A helix-borne phenylalanine lay at the heart of the site on GDP-mannose pyrophosphatase from a Marinimicrobia bacterium, amid nonpolar side chains bordered by glutamates. All structures and effects described here came from computational prediction of the interface, and none was measured.

Target sequence: MKKLYEEQVNSKKIFTGKLLDVYIDEVRLPDGRQAAREYIKHPGASVVIPYLGDKKIVFVRQYRYPVREVTIELPAGKIDPGENPEETIRRELIEETGYKIGELRYIFYFYPSVGYTNEKLYIFWADNLEYIGQRPDSDENIQVLKIDLDSVVEMIFDGKIKDSKTIIGVFIAEYLLENEQLREKYNIKI

Starting minibinder, 66 residues: MDPQLVFRLIMAVVALLRQINDGNGDADEEVKEFLEYLSKEMDPEDFEQFARFLRKQLRRLNKYRY

Structure prediction before any mutation:
């Protein structure tokens, strides 16, 4: 039933930044009234669980200006024009951490914030990593961390990690490590 | 069962843990209802593995609430 559908009447890009493309659309509601909808168009991003073996995962520590905090996060990056999500995360992991992926498995995507953006986050599992040296962008200041799974789970529950994609990815990693049958279905050999 | 469904359920676990942590007094009943629903919808083996995972996270949450 289409009683929830909102029809686009027009669309106006009101801001073009280096990161954000902001729009206001006029839409027609199911009852025929018009309304304004503000949103950010986003090309999507890829996130990876970079497994080193022995229950250790690669994370990055960086300053996130919008929340004005230093965060611990799973490596991630915005999808560049012409890239698919797998190409993105292979490139981003090298740039941010210096690790080249040996085995990569797509898990699923989700929407981080449907209220104001169409961003999709694609989350992957990676193993058989090879360190080949960092290649960060000129304005990135990123520290690489290798954290034991049990320690990072404690950081989630004591509030040191608040980033949603990282919390989701850590729980996925814990579940995969505890579930051989699921690992077999994903062809994850560890 | 669809392996991607399990990962979507992990997202539900994150949401449930947050709701409980925000001081909802009915949290135990919501967990019970969620588990009863899943026990009817999942293969028994899959349900037991997921239930163990959920109970582990709930035990951790209780540790940090006190």
């Amino acid at each position: 039933m289409k009683k929830l559908y909102e029809e686009q009447v027009n669309s106006k890009k009101i801001f073009t930044g280096k990161l954000l493309d902001v729009y206001i659309d006029e839409v027609r509601l199911p009852d025929g009234r018009q309304a304004a909808r503000e949103y950010i168009k986003h090309p999507g991003a890829s996130v990876v669980i970079p497994y080193l073996g022995d229950k250790k995962i690669v994370f990055v520590r960086q300053y996130r200006y919008p929340v004005r905090e230093v965060t611990i996060e799973l490596p991630a990056g915005k999808i560049d024009p012409g890239e698919n999500p797998e190409e993105t995360i292979r490139r981003e992991l090298i740039e941010e951490t210096g690790y080249k992926i040996g085995e990569l498995r797509y898990i699923f995507y989700f929407y981080p914030s449907v209220g104001y953006t169409n961003e999709k986050l694609y989350i992957f599992w990676a193993d058989n990593l090879e360190y080949i040296g960092q290649r960060p962008d000129s304005d990135e200041n990123i520290q690489v961390l290798k954290i034991d799974l049990d320690s990072v789970v404690e950081m989630i529950f004591d509030g040191k990690i608040k980033d949603s994609k990282t919390i989701i990815g850590v729980f996925i990693a814990e579940y995969l490590l505890e579930n051989e049958q699921l690992r077999e279905k994903y062809n994850i050999k560890i | 069962m669809d392996p991607q469904l399990v990962f979507r359920l992990i997202m539900a676990v994150v949401a449930l843990l947050r709701q409980i942590n925000d001081g909802n007094g009915d949290a135990d009943e919501e967990v019970k209802e969620f588990l009863e629903y899943l026990s009817k919808e999942m293969d028994p083996e899959d349900f037991e593995q997921f239930a163990r995972f959920l109970r582990k996270q709930l035990r951790r949450l209780n540790k940090y609430r006190y």

Binder helices 1 and 3 met over this residue, target Phe171. Helix 1 covered the nonpolar surface, helix 3 reached target Glu174 and Glu178, and helix 2 stayed outside the interface.

The first design, Asn21Ala + Gln49Asp + Leu54Phe, was disfavored by the calculation relative to the start. Binder Gln49 had hydrogen-bonded to target Asn179, while the other two positions had made no regular contact. The variant could not be placed reliably, leaving the cause unresolved.

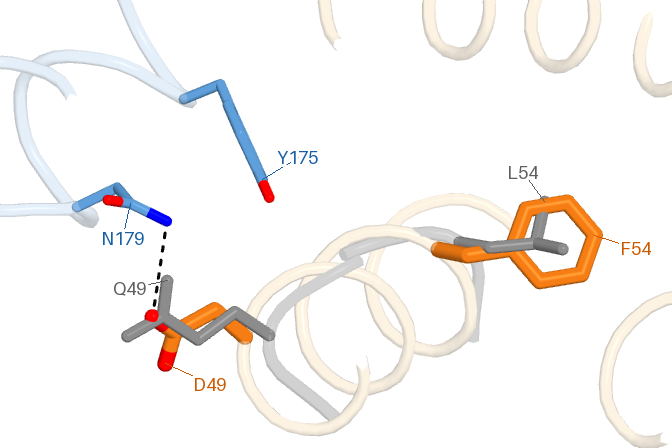
Gln49Asp and Leu54Phe with target Tyr175 and Asn179, showing old side chains in gray, new ones in orange and target residues in blue. Throughout, dashed lines are the polar contacts of just the one model drawn; the text goes by what most predictions agree on, which may be fewer bonds.

Met11Val + Arg18Gln, in helix 1, was favored and carried forward. The shorter valine kept target Phe108 and Ile168 but gave up Phe110, and position 18 remained out of contact. Binder Gln4 and Phe50 gained contacts as Pro3 lost one, suggesting that the binder had settled differently, although neither replacement was tested alone.

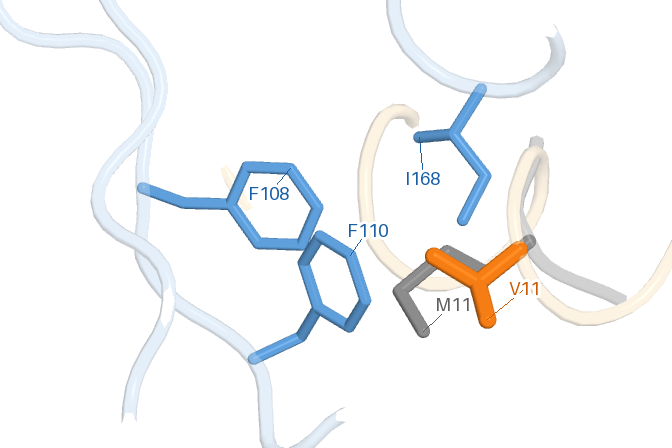
Met11Val with target Phe108, Phe110 and Ile168.

Against the best design so far, Phe7Tyr + Ile10Met was strongly disfavored. Binder Phe7 had occupied a pocket of target Ile107, Phe108, Ile172, Leu176, Leu182 and Tyr186, while binder Ile10 had rested on target Phe171, Ile172 and Tyr175. No dependable complex emerged, perhaps because a hydroxyl was costly to bury or the flexible methionine fitted poorly.

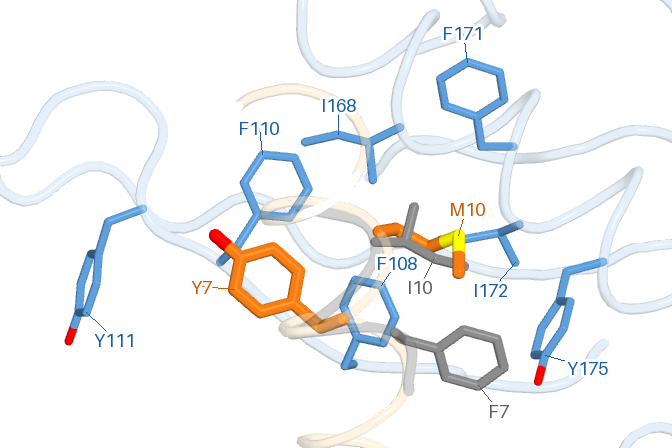
Phe7Tyr and Ile10Met with target residues including Phe108, Phe171, Ile172 and Tyr175.

Gln49Asp + Lys56Arg, in helix 3, left the calculated result essentially unchanged and was set aside. Aspartate preserved the hydrogen bond to target Asn179, and arginine supplied the same positive charge for salt bridges to target Glu174 and Glu178.

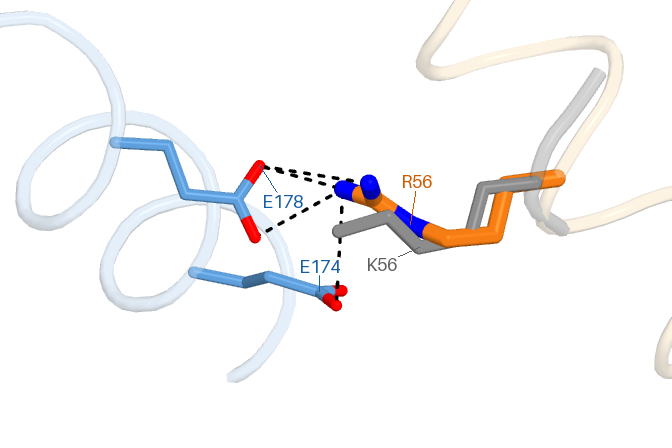
Lys56Arg with target Glu174 and Glu178.

Leu17Phe + Leu61Gln was heavily disfavored. Both positions still met target Phe157, but residue 17 lost target Phe171. The rigid ring may have fitted less well between these two aromatics, and glutamine put a polar amide against a nonpolar face.

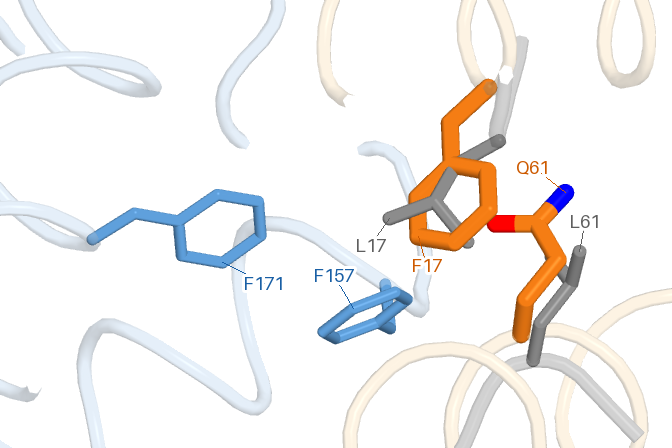
Leu17Phe and Leu61Gln with target Phe157 and Phe171.

Arg52Lys + Lys56Arg + Arg65Lys made no appreciable difference and was not kept. All three helix 3 replacements conserved charge, and only position 56 engaged the target, bridging the same two glutamates as before.

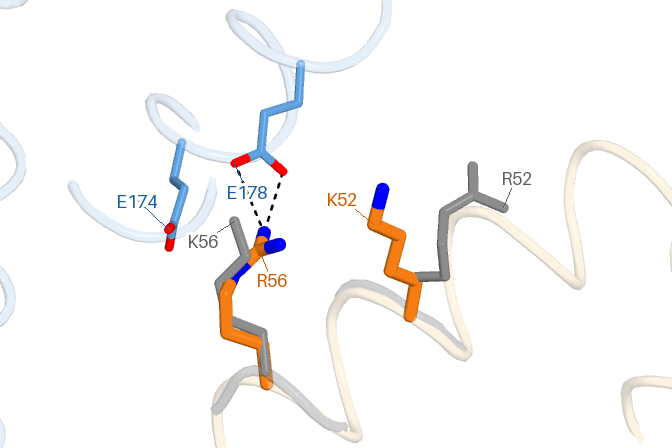
Lys56Arg and Arg52Lys with target Glu174 and Glu178.

Val13Leu + Lys56Arg + Gln57Ile was disfavored by a wide margin. Binder Val13 had grazed target Phe171, and binder Gln57 had lain against that ring while hydrogen-bonding to target Glu174. No reliable placement was found. Since Arg56 had been tolerated, the likelier causes were crowding by leucine or isoleucine's inability to make that bond.

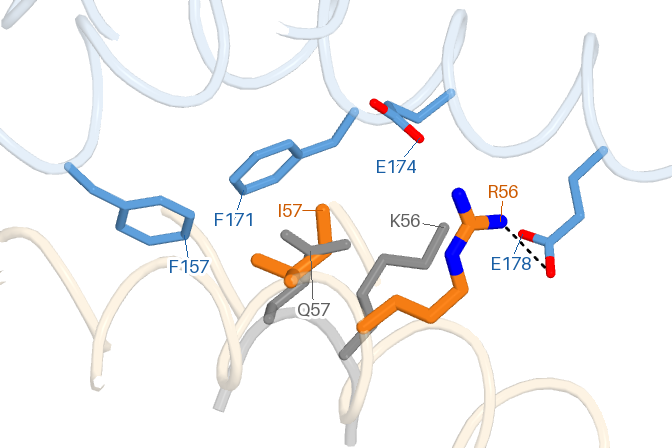
Gln57Ile and Lys56Arg with target Phe157, Phe171, Glu174 and Glu178.

With Leu17Val + Lys63Leu, the design was strongly disfavored. Binder Leu17 had spanned target Phe157 and Phe171, whereas valine only brushed Phe157. Position 63 was out of contact in both forms, so the lost reach at 17 offered the simpler explanation.

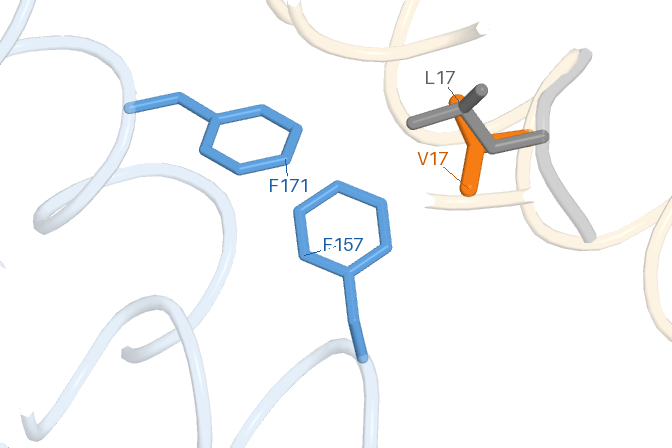
Leu17Val with target Phe157 and Phe171.

Val6Ala + Lys56Arg + Arg60Val was sharply disfavored by the calculation and yielded no trustworthy complex. Binder Val6 had touched target Tyr175, and binder Arg60 had combined packing against target Val153 and Phe157 with a salt bridge to Glu174. Shortening both side chains and removing a charge probably mattered more than the conservative replacement at 56.

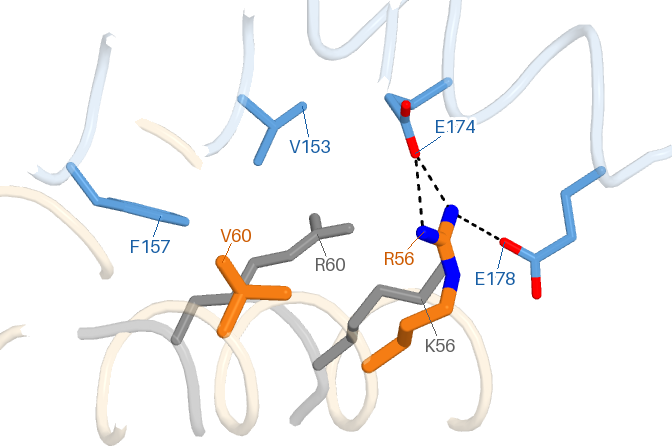
Arg60Val and Lys56Arg with target Val153, Phe157, Glu174 and Glu178.

Ile10Val + Val14Trp + Lys56Tyr was also strongly disfavored, and its position on the target was uncertain. Binder Val14 had nestled against target Ile167, Ile168 and Phe171, where tryptophan may have been too bulky. Trimming binder Ile10 or removing the charge that paired with the target glutamates could equally have contributed.

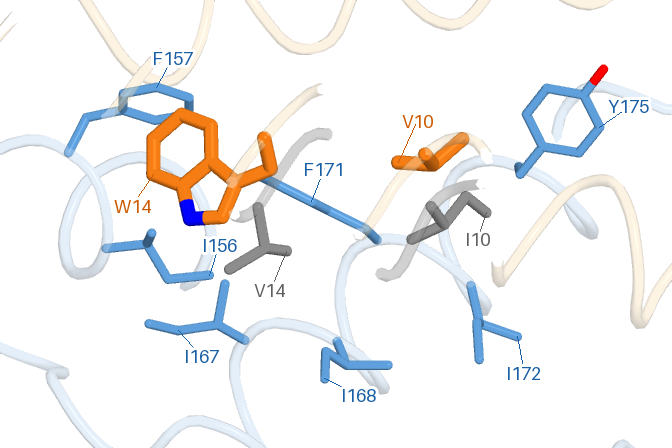
Ile10Val and Val14Trp, laid onto the earlier design's pose, with target residues including Ile167, Ile168, Phe171 and Tyr175.

Val6Ile + Phe34Leu + Gln49Ala was neither favored nor disfavored, and was not adopted. Isoleucine maintained contact with target Tyr175, and position 34 stayed off the interface. Alanine gave up the hydrogen bond to target Asn179, and binder Gln4 lost its bond to the backbone of target Ile107, suggesting that neither was essential.

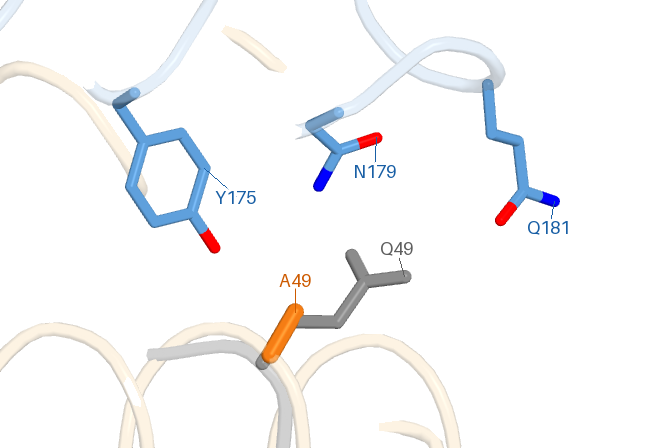
Gln49Ala with target Tyr175, Asn179 and Gln181.

Gln49Asp + Leu54Phe + Lys56Arg was favored, becoming the best design so far. Binder Arg56 retained both salt bridges, while Asp49 only skimmed target Tyr175 and Asn179. Those two replacements had been neutral together, which implicated Phe54, although it had no regular target partner. It may have adjusted the helical bundle, since binder Pro3 now reached target Leu182, and binder Phe50 exchanged a backbone hydrogen bond to target Tyr175 for packing. Any benefit apparently depended on context, as the disfavored first design also contained Phe54.

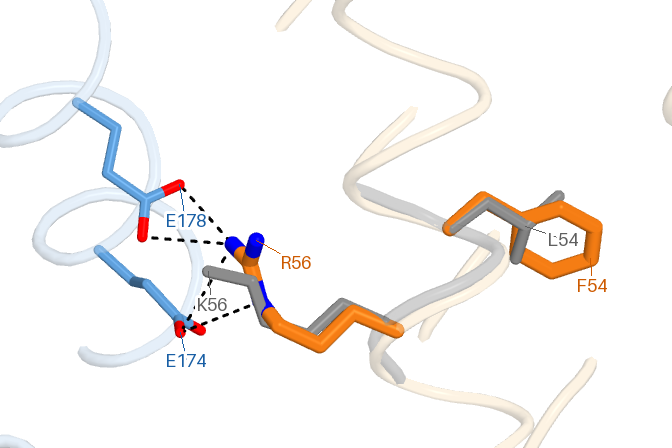
Lys56Arg and Leu54Phe with target Glu174 and Glu178.

Val6Ile + Arg52Lys + Arg65Lys came out about level with the best design so far and was dropped. Isoleucine lay against target Tyr175 as valine had, and the lysines, like the arginines before them, made no lasting contact.

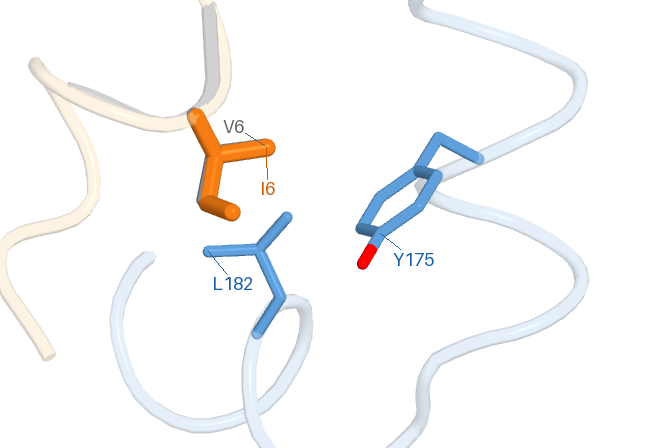
Val6Ile with target Tyr175 and Leu182.

Glu36Asp + Glu45Asp, in helices 2 and 3, was disfavored. Neither position engaged the target before or after, and binder Val6 even gained target Leu182, so the contacts did not explain the result.

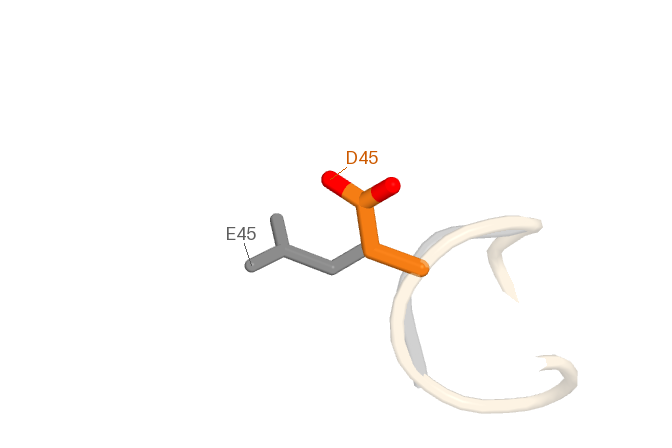
Glu45Asp, with no target residue close enough to be drawn.

For Phe7Val + Gln57Phe, the calculation was strongly unfavorable and gave no dependable placement. Valine was probably too small for the pocket around binder Phe7, and phenylalanine at 57 could not reproduce glutamine's hydrogen bond to target Glu174. Either loss might have sufficed.

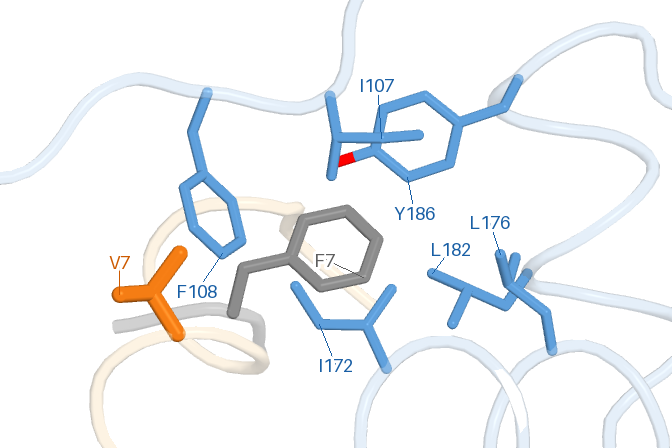
Phe7Val with target Ile107, Phe108, Ile172, Leu176, Leu182 and Tyr186.

Asp2Asn + Asp28Lys + Glu41Arg produced a design that the calculation heavily disfavored. These positions, in the N-terminal loop and helix 2, lay outside the interface, yet binder Gln4 lost its bond to target Ile107 and binder Phe50 its packing against target Tyr175. The marked shift toward positive charge may have acted indirectly.

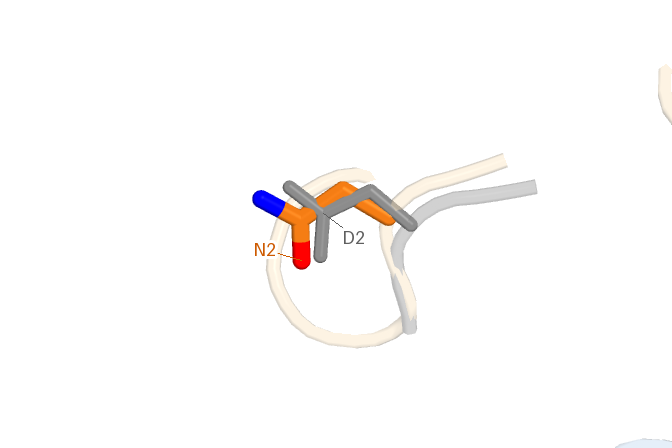
Asp2Asn, with no target residue near enough to be shown.

Val6Ile + Arg8Gln + Leu38Ala was strongly favored and was retained. Local contacts hardly changed: position 6 still met target Tyr175, position 8 grazed target Phe108, and position 38, in helix 2, stayed clear. Binder Met1, however, now lay against target Gln181, Leu182 and Lys185, while binder Phe7 and Phe50 lost their packing against target Leu176 and Tyr175, respectively. Since Ile6 had appeared in two neutral designs, the other replacements may have helped reseat the N-terminus, though none was isolated.

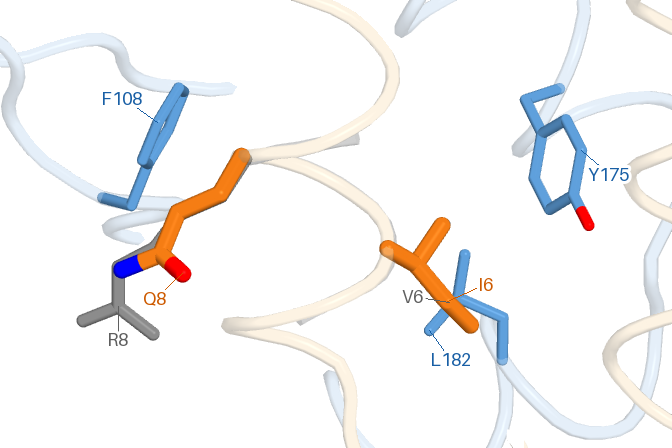
Val6Ile and Arg8Gln with target Phe108, Tyr175 and Leu182.

Phe7Met + Phe50Gly was disfavored by a large margin, with no reliable complex. Methionine may have filled the nonpolar pocket less well than the ring. Binder Phe50 had bonded to target Tyr175 through its backbone, which glycine retains, but glycine could have loosened helix 3.

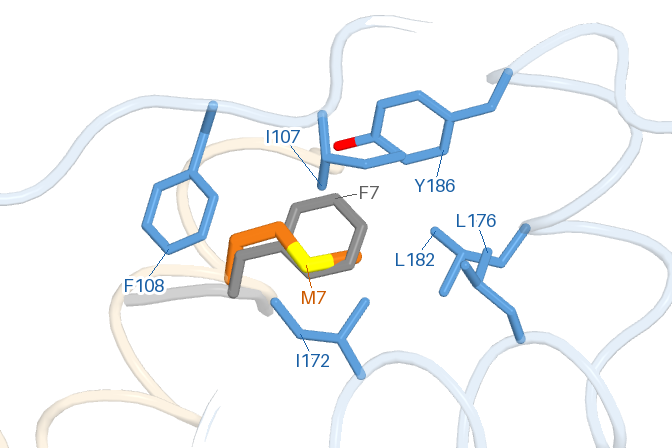
Phe7Met with target Ile107, Phe108, Ile172, Leu176, Leu182 and Tyr186.

The best design overall carried Val6Ile + Arg8Gln + Met11Val + Arg18Gln + Leu38Ala + Gln49Asp + Leu54Phe + Lys56Arg. It was strongly favored over the start, and its interface was predicted with confidence.

Final sequence: MDPQLIFQLIVAVVALLQQINDGNGDADEEVKEFLEYASKEMDPEDFEDFARFFRRQLRRLNKYRY

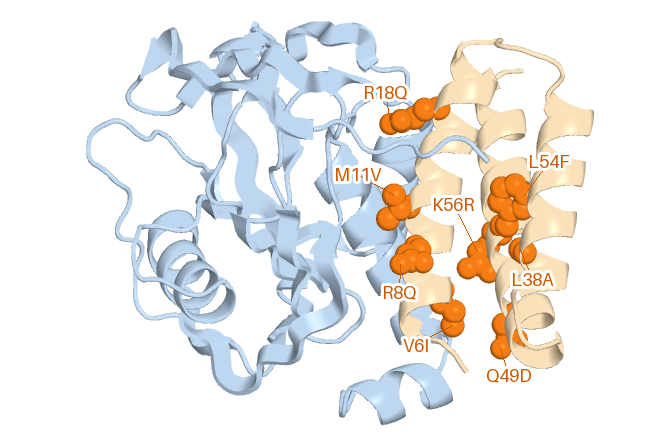
The final complex, with the target in pale blue, the binder in pale orange and side chains that differ from the start as orange spheres.

The predictions favored a closely fitted nonpolar face on binder helix 1: phenylalanine at 7 in the pocket, isoleucine at 10, valines at 11, 13 and 14, valine or isoleucine at 6, and leucine at 17 spanning target Phe157 and Phe171. On helix 3, they favored binder Phe53 over target Phe171, binder Leu61 and Tyr64 against target Phe157, and partners for the target glutamates, namely lysine or arginine at 56, glutamine at 57 and arginine at 60. Position 49 was tolerant. Although always tested in combination, the changes to avoid were replacing binder Phe7, resizing the side chains around target Phe171, removing partners of target Glu174, and turning the binder's outlying acidic residues basic.